The target is a NUDIX hydrolase from Bacillales, or possibly one domain of it. Its binding site combined the exposed face of a helix with neighbouring strands and loops.

Target sequence: MPISEYYRSLRNRAGSELLMVPSVAAVIRNEEGGILLLRKGGEQLWGLPAGAIEPGETPSRALRREVFEETGLMVNPLRIIGVFGGEKYTYEYINGDRVQYSVIVFECSIVKGTLRSVDGEAEELVFFNEEEFPELTIPYPREMFRGDSAADRAIFE

Starting design, a 68-residue minibinder: DDEFLEELDAFFEEIMSRAEYPDVAAAFRRAFKKMRREYRDDGGVSEEAFERFKEQMRDYLEYMEEFQ

Co-folded model of the target and the binder:
């Protein structure tokens, strides 16, 4: 995921200290119920289309932007599946930099677009069915990915 | 004198003139930077690829305008 000028500047000032990063992620299903995941070049684990909220953005606008940039798709956010955060959402980069994510996860439908990474970061973009769902970089709970559109409450932690 | 880069710059100015929000403007800057890099690294960009890129940018602009 490309780092923005804002977050790059913040990291430069903070050194390797832990940064708290407000983020959004998208669960995008195709007609077969498969969930869109991406894998960045050189990485082994899969992830949701996701990214940091930039200064001035609302979460839904950040979601629309990140999905477009990473996947080429334009989506309609339908509902909040959940809000996740805390210690287990801490990631340490190889260079020792640390981030802790607070993530709003949206359920989305596809409006239009051709599946293609616009920012060039993703090496693969694949819809996975539940039977073949891979290990993710971020440890979202499995119930988040169930096709239960009748759920009346978002998951929160 | 590079005609592709001149066309790309003209298209960039057109799109940016309509990008009212900073988040949309930032997304376009990243996309155009990537297109410029592709041109340099691959020794060119096909007419078909550039037309698809332009359509994609216009679609995204219209899409984001609906959700202002």
């Amino acid at each position: 995921m490309p780092i923005s000028e804002y977050y790059r500047s913040l990291r430069n000032r903070a050194g390797s200290e832990l940064l708290m990063v407000p983020s959004v992620a998208a669960v995008i299903r195709n007609e077969e119920g498969g969930i869109l995941l991406l894998r960045k070049g050189g990485e082994q684990l899969w992830g949701l289309p996701a990214g940091a909220i930039e200064p001035g953005e609302t979460p839904s606008r950040a979601l629309r932007r990140e999905v477009f940039e990473e996947t080429g798709l334009m989506v309609n956010p339908l509902r909040i599946i959940g809000v996740f955060g805390g210690e287990k959402y801490t990631y340490e980069y190889i260079n020792g930099d640390r981030v802790q994510y607070s993530v709003i996860v949206f359920e989305c439908s596809i409006v239009k677009g051709t599946l293609r990474s616009v920012d060039g970061e993703a090496e693969e973009l694949v819809f996975f069915n539940e039977e073949e769902f891979p290990e993710l970089t971020i440890p979202y709970p499995r119930e988040m990915f169930r096709g239960d559109s009748a759920a009346d409450r978002a998951i929160f932690e | 004198d590079d005609e592709f880069l001149e066309e790309l710059d003209a298209f960039f100015e057109e799109i940016m003139s309509r990008a009212e929000y900073p988040d949309v403007a930032a997304a376009f800057r990243r996309a155009f930077k990537k297109m410029r890099r592709e041109y340099r690294d691959d020794g060119g960009v096909s007419e078909e690829a550039f037309e698809r890129f332009k359509e994609q940018m216009r679609d995204y602009l219209e899409y984001m305008e609906e959700f202002q």

The target's helix presented Phe68 among the charged residues Arg61, Arg64, Arg65 and Glu69, with Met74, Val75 and Lys112 on nearby strands. The binder met this surface mainly through its second and third helices. Nothing was measured in a laboratory: all structures and outcomes were computed predictions.

## Mutant 1

The changes p.Tyr21Arg/p.Tyr63Arg replaced two binder tyrosines. Tyr21, in a loop, rested on target Arg61, while Tyr63 in helix 3 touched target Arg64, Met74 and Val75 and hydrogen-bonded to the Val75 backbone. Relative to the running best, then the starting design, the pair was predicted to bind worse. No reliable pose emerged. Added positive charge beside target arginines may have been unfavorable.

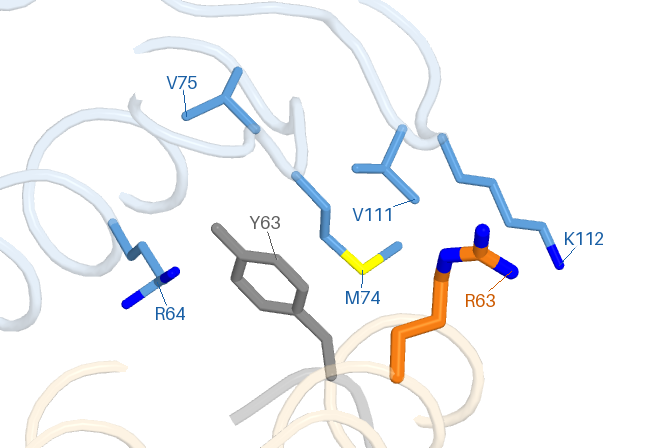
The change p.Tyr63Arg near target Arg64, Met74 and Val75, with the old side chain gray, the new one orange and target residues blue. The close-ups each come from a single predicted structure, whose polar contacts are dashed; the text goes by what most predictions agree on, which may be fewer bonds.

## Mutant 2

In p.Val24Trp/p.Tyr60Met, the helix 2 valine had grazed target Arg61, and the helix 3 tyrosine had lain against target Phe68. The variant's predicted affinity sank below the running best. Its placement was uncertain, leaving crowding by tryptophan and loss of an aromatic contact as possible causes.

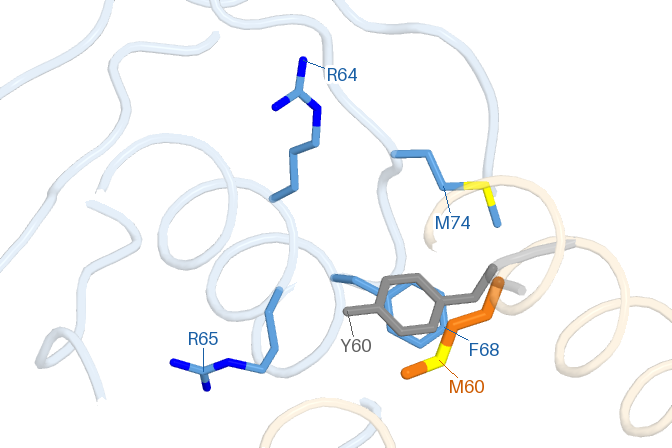
The change p.Tyr60Met beside target Arg64, Arg65, Phe68 and Met74.

## Mutant 3

The pair p.Tyr21Glu/p.Tyr60Leu removed the rings touching target Arg61 and Phe68, respectively. In summary, it was a predicted setback, with no dependable pose. Glutamate could in principle attract the arginine, but any such benefit apparently fell short of what the tyrosines had provided.

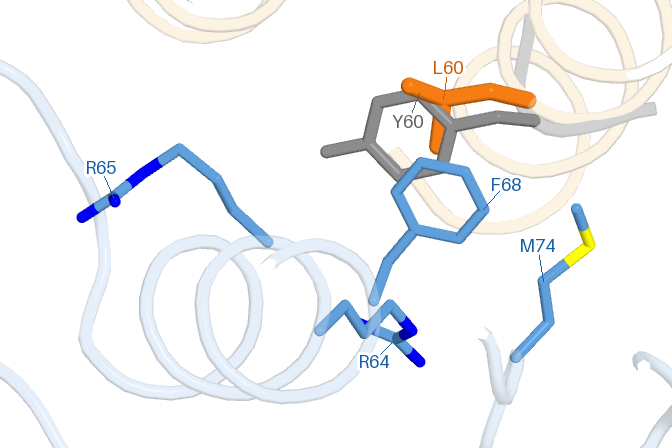
The change p.Tyr60Leu with target Phe68 and Met74.

## Mutant 4

With p.Arg30Lys/p.Tyr60Trp, the changes fell on a helix 2 arginine salt-bridged to target Glu69 and the tyrosine against target Phe68. Relative to the running best, the mutant was expected to bind worse, and it could not be placed reliably. Both positive charge and aromatic character were preserved, so size or shape probably mattered at one position or both.

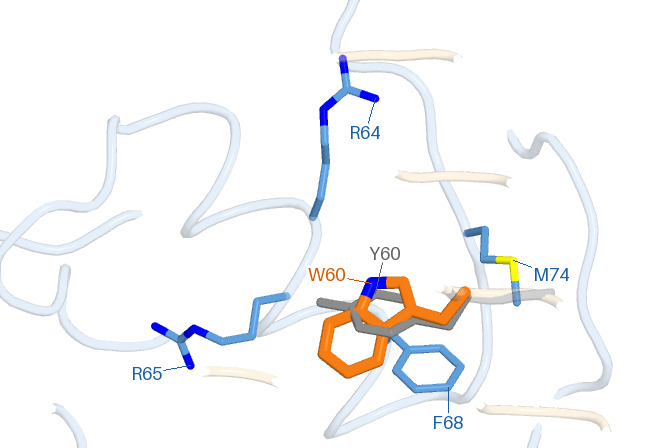
The change p.Tyr60Trp with target Arg65 and Phe68.

## Mutant 5

The single change p.Gln56Asn shortened a helix 3 side chain that had leaned on target Phe68. The variant's predicted affinity rose far above the running best, and it was carried forward. Asn56 hydrogen-bonded to the backbone of target Gly72 and Thr114, while binder Tyr21 lost its packing against target Arg61. Being one methylene shorter probably positioned the amide to bridge the two target loops.

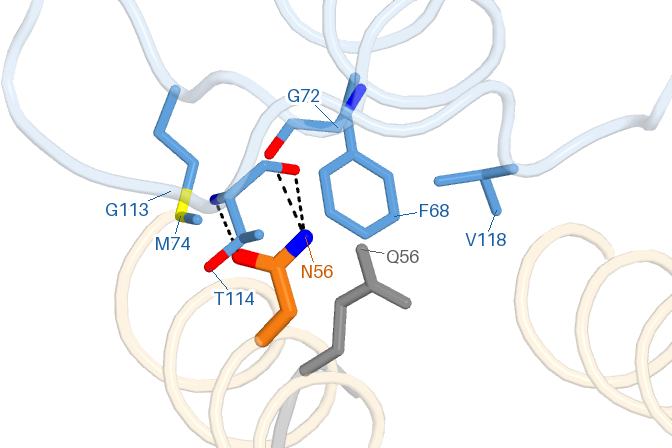
The change p.Gln56Asn among target Phe68, Gly72, Gly113 and Thr114.

## Mutant 6

Both changes in p.Arg30Glu/p.Ala31Phe lay in helix 2, where Arg30 touched target Pro2 and paired with Glu69, and Ala31 just reached target Val118. The computed verdict was a large setback. No trustworthy pose was found, but repulsion from target Glu69, an oversized ring at binder position 31, or both could account for it.

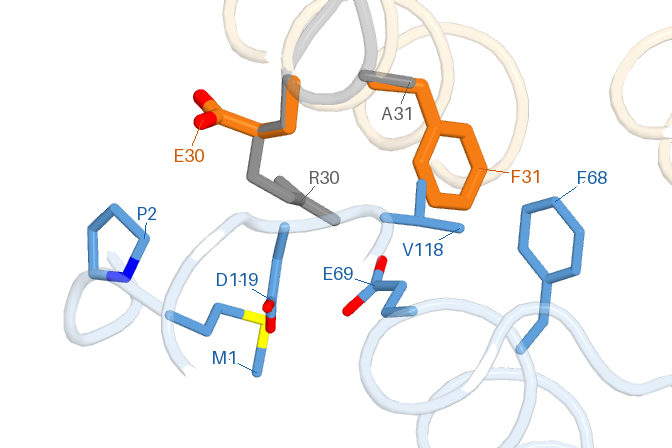
The p.Arg30Glu/p.Ala31Phe variant laid onto the earlier design's pose, near target Pro2, Glu69 and Val118.

## Mutant 7

The pair p.Asp23Phe/p.Asn56Arg replaced a helix 2 aspartate, salt-bridged to target Arg61 near Glu57, and the asparagine bonded to target Gly72 and Thr114. Relative to the running best, it was predicted to bind far worse. Its contacts could not be established, though exchanging two short polar anchors for bulky groups plausibly disrupted both interactions.

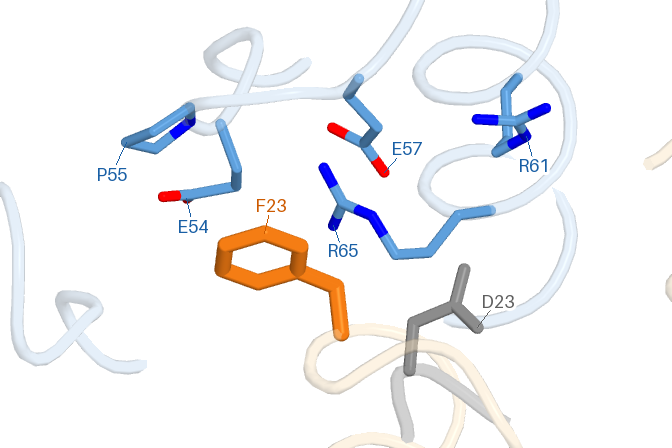
The change p.Asp23Phe near target Glu57, Arg61 and Arg65.

## Mutant 8

At the binder's C-terminus, p.Gln68Trp replaced a residue that only brushed target Arg61. The variant's modelled affinity fell far below the running best. It had no reliable pose, and the faint original contact did not explain so large a loss.

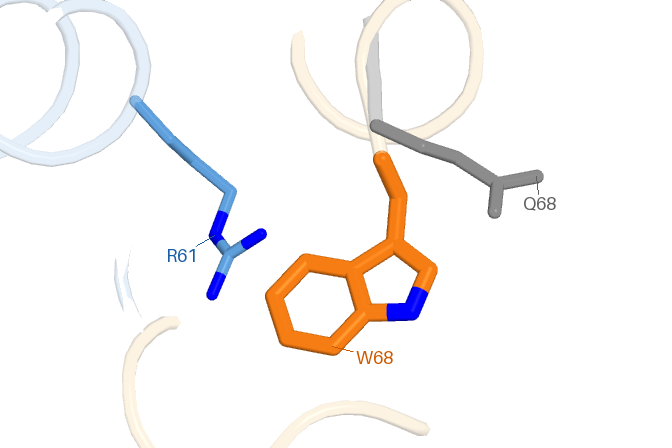
The change p.Gln68Trp beside target Arg61.

## Mutant 9

The change p.Ala27His enlarged a helix 2 residue tucked against target Glu69. In summary, this was a large predicted setback. The binder could no longer be placed with confidence, perhaps because a space suited to a methyl group could not hold an imidazole ring.

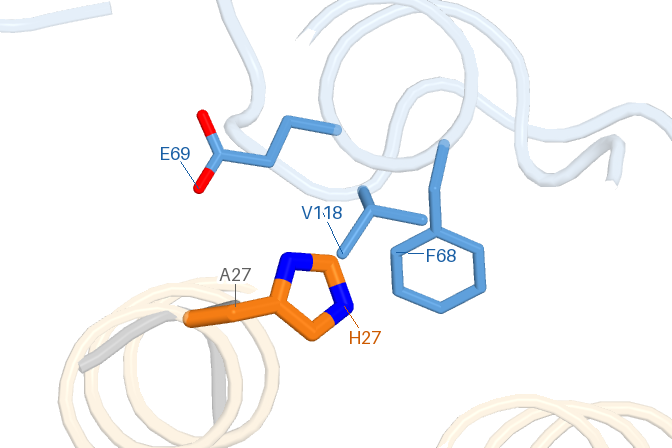
The p.Ala27His variant laid onto the earlier design's pose, with target Phe68, Glu69 and Val118.

## Mutant 10

In helix 3, p.Tyr60Phe/p.Met64Gln altered the tyrosine touching target Phe68 and Met74, and a methionine that met target Arg61 through packing and a backbone hydrogen bond. Relative to the running best, binding was predicted to be far worse. The pose was unresolved. Polar glutamine may have packed less well than methionine, although its effect was not isolated.

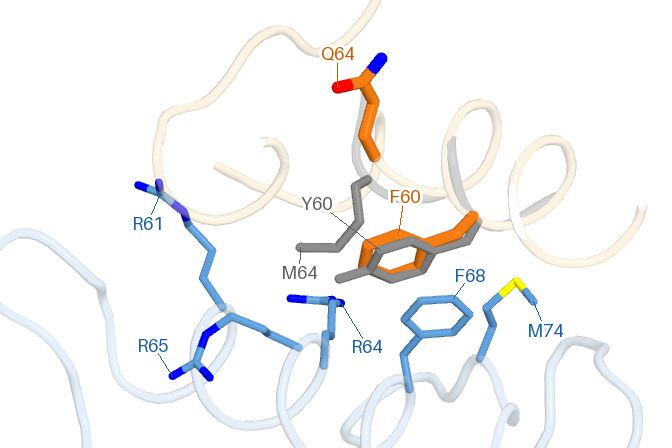
The changes p.Tyr60Phe/p.Met64Gln with target Arg61, Arg64, Phe68 and Met74.

## Mutant 11

The pair p.Lys34Leu/p.Met57Gly involved both contacting helices. Binder Lys34 had touched target Ser117 and Gly120, bonding to the Ser117 backbone near the like-charged Arg116, and binder Met57 had rested on target Phe68. The variant's predicted affinity dropped below the running best. Leu34 touched target Asp119, while Gly57 made no lasting contact. Glycine probably cost both packing and helix stability, though the lost lysine bond may also have mattered.

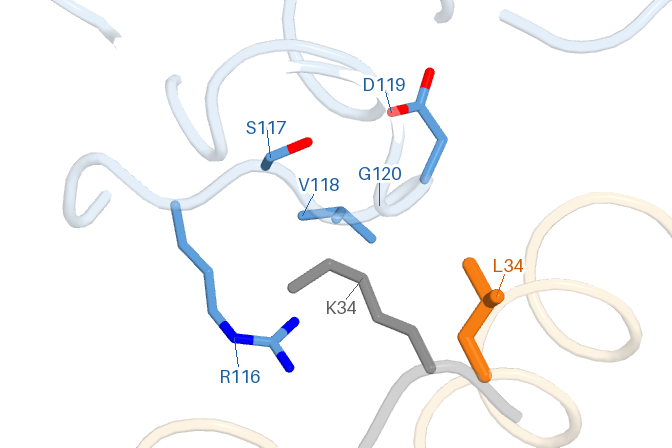
The change p.Lys34Leu beside the target segment from Arg116 to Gly120.

## Mutant 12

With p.Asp23Ile/p.Arg30Met, hydrophobic residues replaced the helix 2 salt-bridge partners of target Arg61 and Glu69. The computed result was a large setback, and no convincing pose remained. This suggested that at least one of these charge pairs helped hold the binder against the target helix.

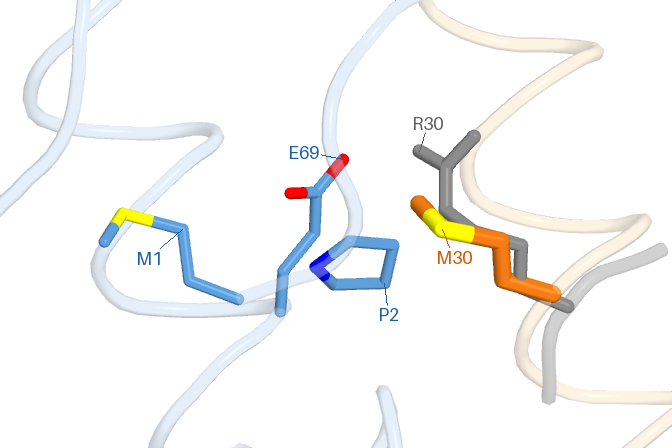
The change p.Arg30Met near target Met1, Pro2 and Glu69.

## Mutant 13

In the binder's tail, p.Phe67Arg replaced a residue whose ring lay on target Arg64 and whose backbone hydrogen-bonded to target Arg61. Relative to the running best, it was expected to bind worse. Arg67 found no stable partner, although binder Met64 gained contact with target Arg64. The target's arginines probably repelled the new positive charge.

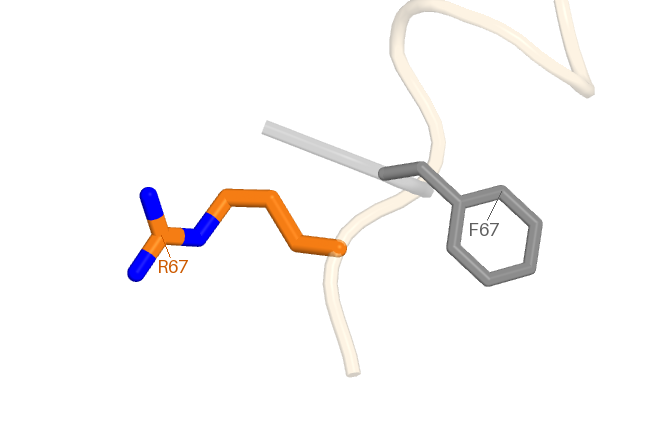
The change p.Phe67Arg, with the old binder laid onto the new pose and no target residue close enough to draw.

## Mutant 14

The changes p.Tyr60Phe/p.Phe67His removed the hydroxyl from the ring against target Phe68 and Met74 and exchanged the ring on target Arg64. The variant's predicted affinity rose above the running best, and both changes were kept.

Phe60 now met target Arg65 and Phe68, and His67 stayed on target Arg64 without the backbone bond to Arg61. Binder Asp23 gained contact with target Edge-of-site residue Glu57, and binder Arg30 came near target Arg65. Hydrogen bonds from binder Asn56 to target Gly72 and from binder Tyr63 to target Arg64 disappeared, so the contacts did not readily explain the gain. Since mutant 10 also carried Phe60, its loss probably involved Gln64.

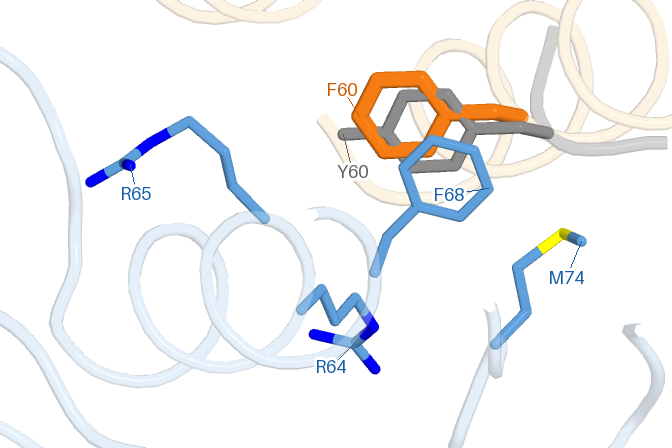
The change p.Tyr60Phe among target Arg64, Arg65, Phe68 and Met74.

## Mutant 15

In p.Lys34Met/p.Phe53Trp, the lysine had touched target Asp119 and Gly120 close to Arg116, which the helix 3 phenylalanine scarcely reached. In summary, the pair was a predicted improvement and became the running best. Met34 kept the loop contacts and Trp53 lay against target Arg116. Binder Asn56 again bonded to the backbone of target Gly72 and Thr114, and also touched Gly113. Relief of charge repulsion and a broader ring against the arginine may both have helped.

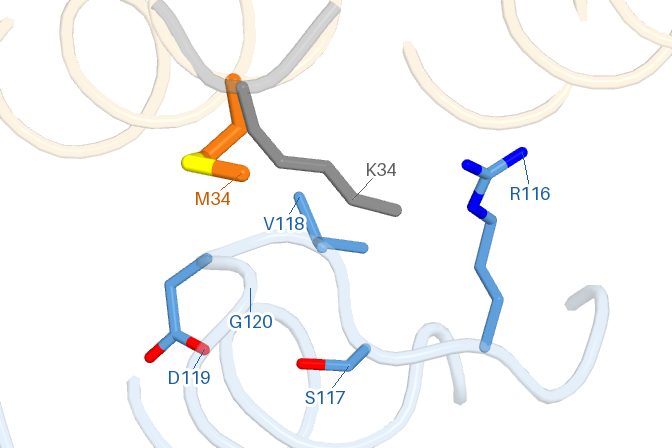
The change p.Lys34Met with target Arg116, Asp119 and Gly120.

## Mutant 16

Within helix 2, p.Phe28Leu/p.Met34Gln changed a phenylalanine with no persistent target contact and the methionine on target Asp119 and Gly120. Relative to the running best, it was predicted to bind about the same and was not kept. Gln34 retained those contacts and added target Val118, suggesting that the position did not require a hydrophobic side chain.

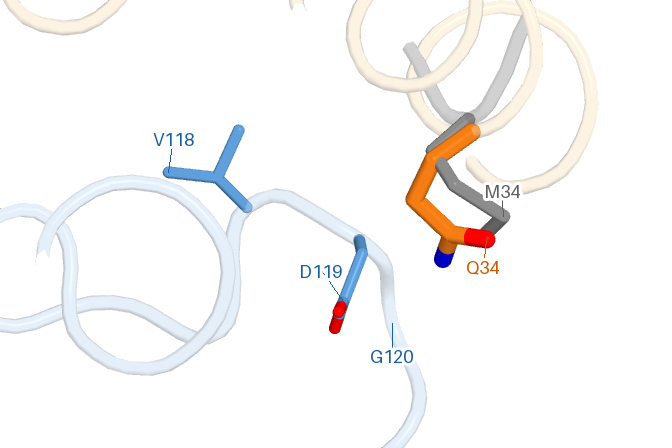
The change p.Met34Gln beside target Val118, Asp119 and Gly120.

## Mutant 17

The pair p.Tyr21Met/p.Trp53Phe replaced the loop tyrosine skimming target Arg61 and the tryptophan on target Arg116. The variant's computed affinity sank below the running best. Met21 was as peripheral as the tyrosine, while Phe53 hardly reached Arg116. Binder Asn56 and Met64 lost contact with target Gly113 and Arg64, respectively, though binder Phe60 gained target Met74. The smaller ring at position 53 was the likelier cause, but it was not tested alone.

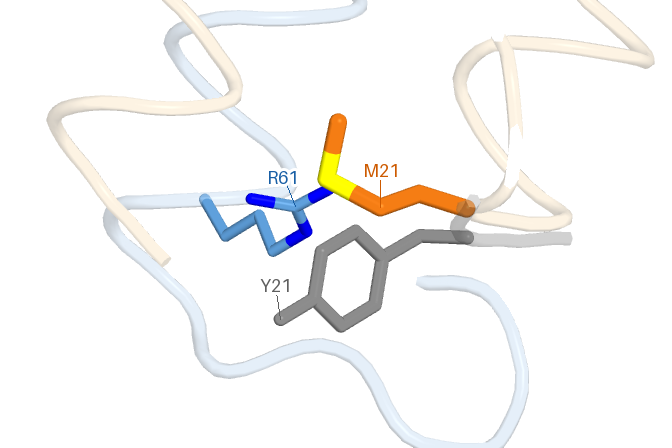
The change p.Tyr21Met near target Arg61.

## Mutant 18

The change p.Arg52Glu reversed the charge of a helix 3 residue touching target Thr114. The predicted effect was roughly neutral, and the running best stayed as it was. Glu52 kept that contact, although binder Asn56 lost its packing on target Gly113. Charge seemed to matter little here.

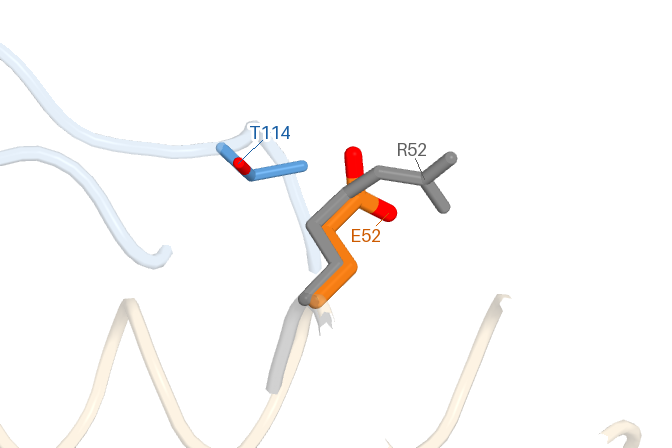
The change p.Arg52Glu beside target Thr114.

## The overall best design

Mutant 15 was the overall best, carrying p.Lys34Met/p.Phe53Trp/p.Gln56Asn/p.Tyr60Phe/p.Phe67His. It was predicted to bind far better than the starting design, with a confidently modelled interface.

Final sequence: DDEFLEELDAFFEEIMSRAEYPDVAAAFRRAFKMMRREYRDDGGVSEEAFERWKENMRDFLEYMEEHQ

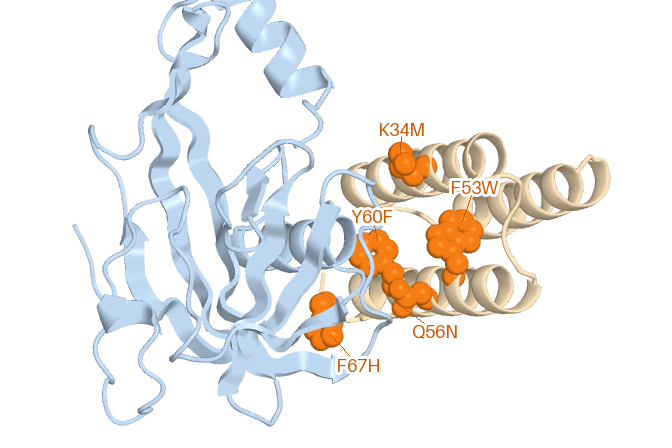
The whole final complex, with the target pale blue, the binder pale orange and side chains that differ from the start as orange spheres.

## What the predictions favored

The clearest preference was for asparagine at binder position 56, a short amide able to bond to the backbone of target Gly72 and Thr114. Around it, the predictions favored an aromatic and hydrophobic face on helix 3: Trp53 on target Arg116, Met57 and Phe60 on target Phe68, Tyr63 on target Arg64, Met74 and Val75, and Met64 on target Arg61 and Arg64. A ring at position 67 extended that face. Most of these assignments rested on paired changes and were less certain.

On helix 2, the favored arrangement was a small Ala27 between complementary charges, with Asp23 paired to target Arg61 and Arg30 to target Glu69. Position 34 accepted a long uncharged side chain, either methionine or glutamine. Binder Glu38 also formed a salt bridge with target Arg116 in the final model, but was never varied.

The predictions argued against arginine at binder position 67, histidine at 27 and tryptophan at 68, each tested alone. Paired changes further cautioned against removing the helix 2 salt bridges, adding positive charge beside the target's arginines, placing glycine at 57 or glutamine at 64, and straying from a single six-membered ring at 60.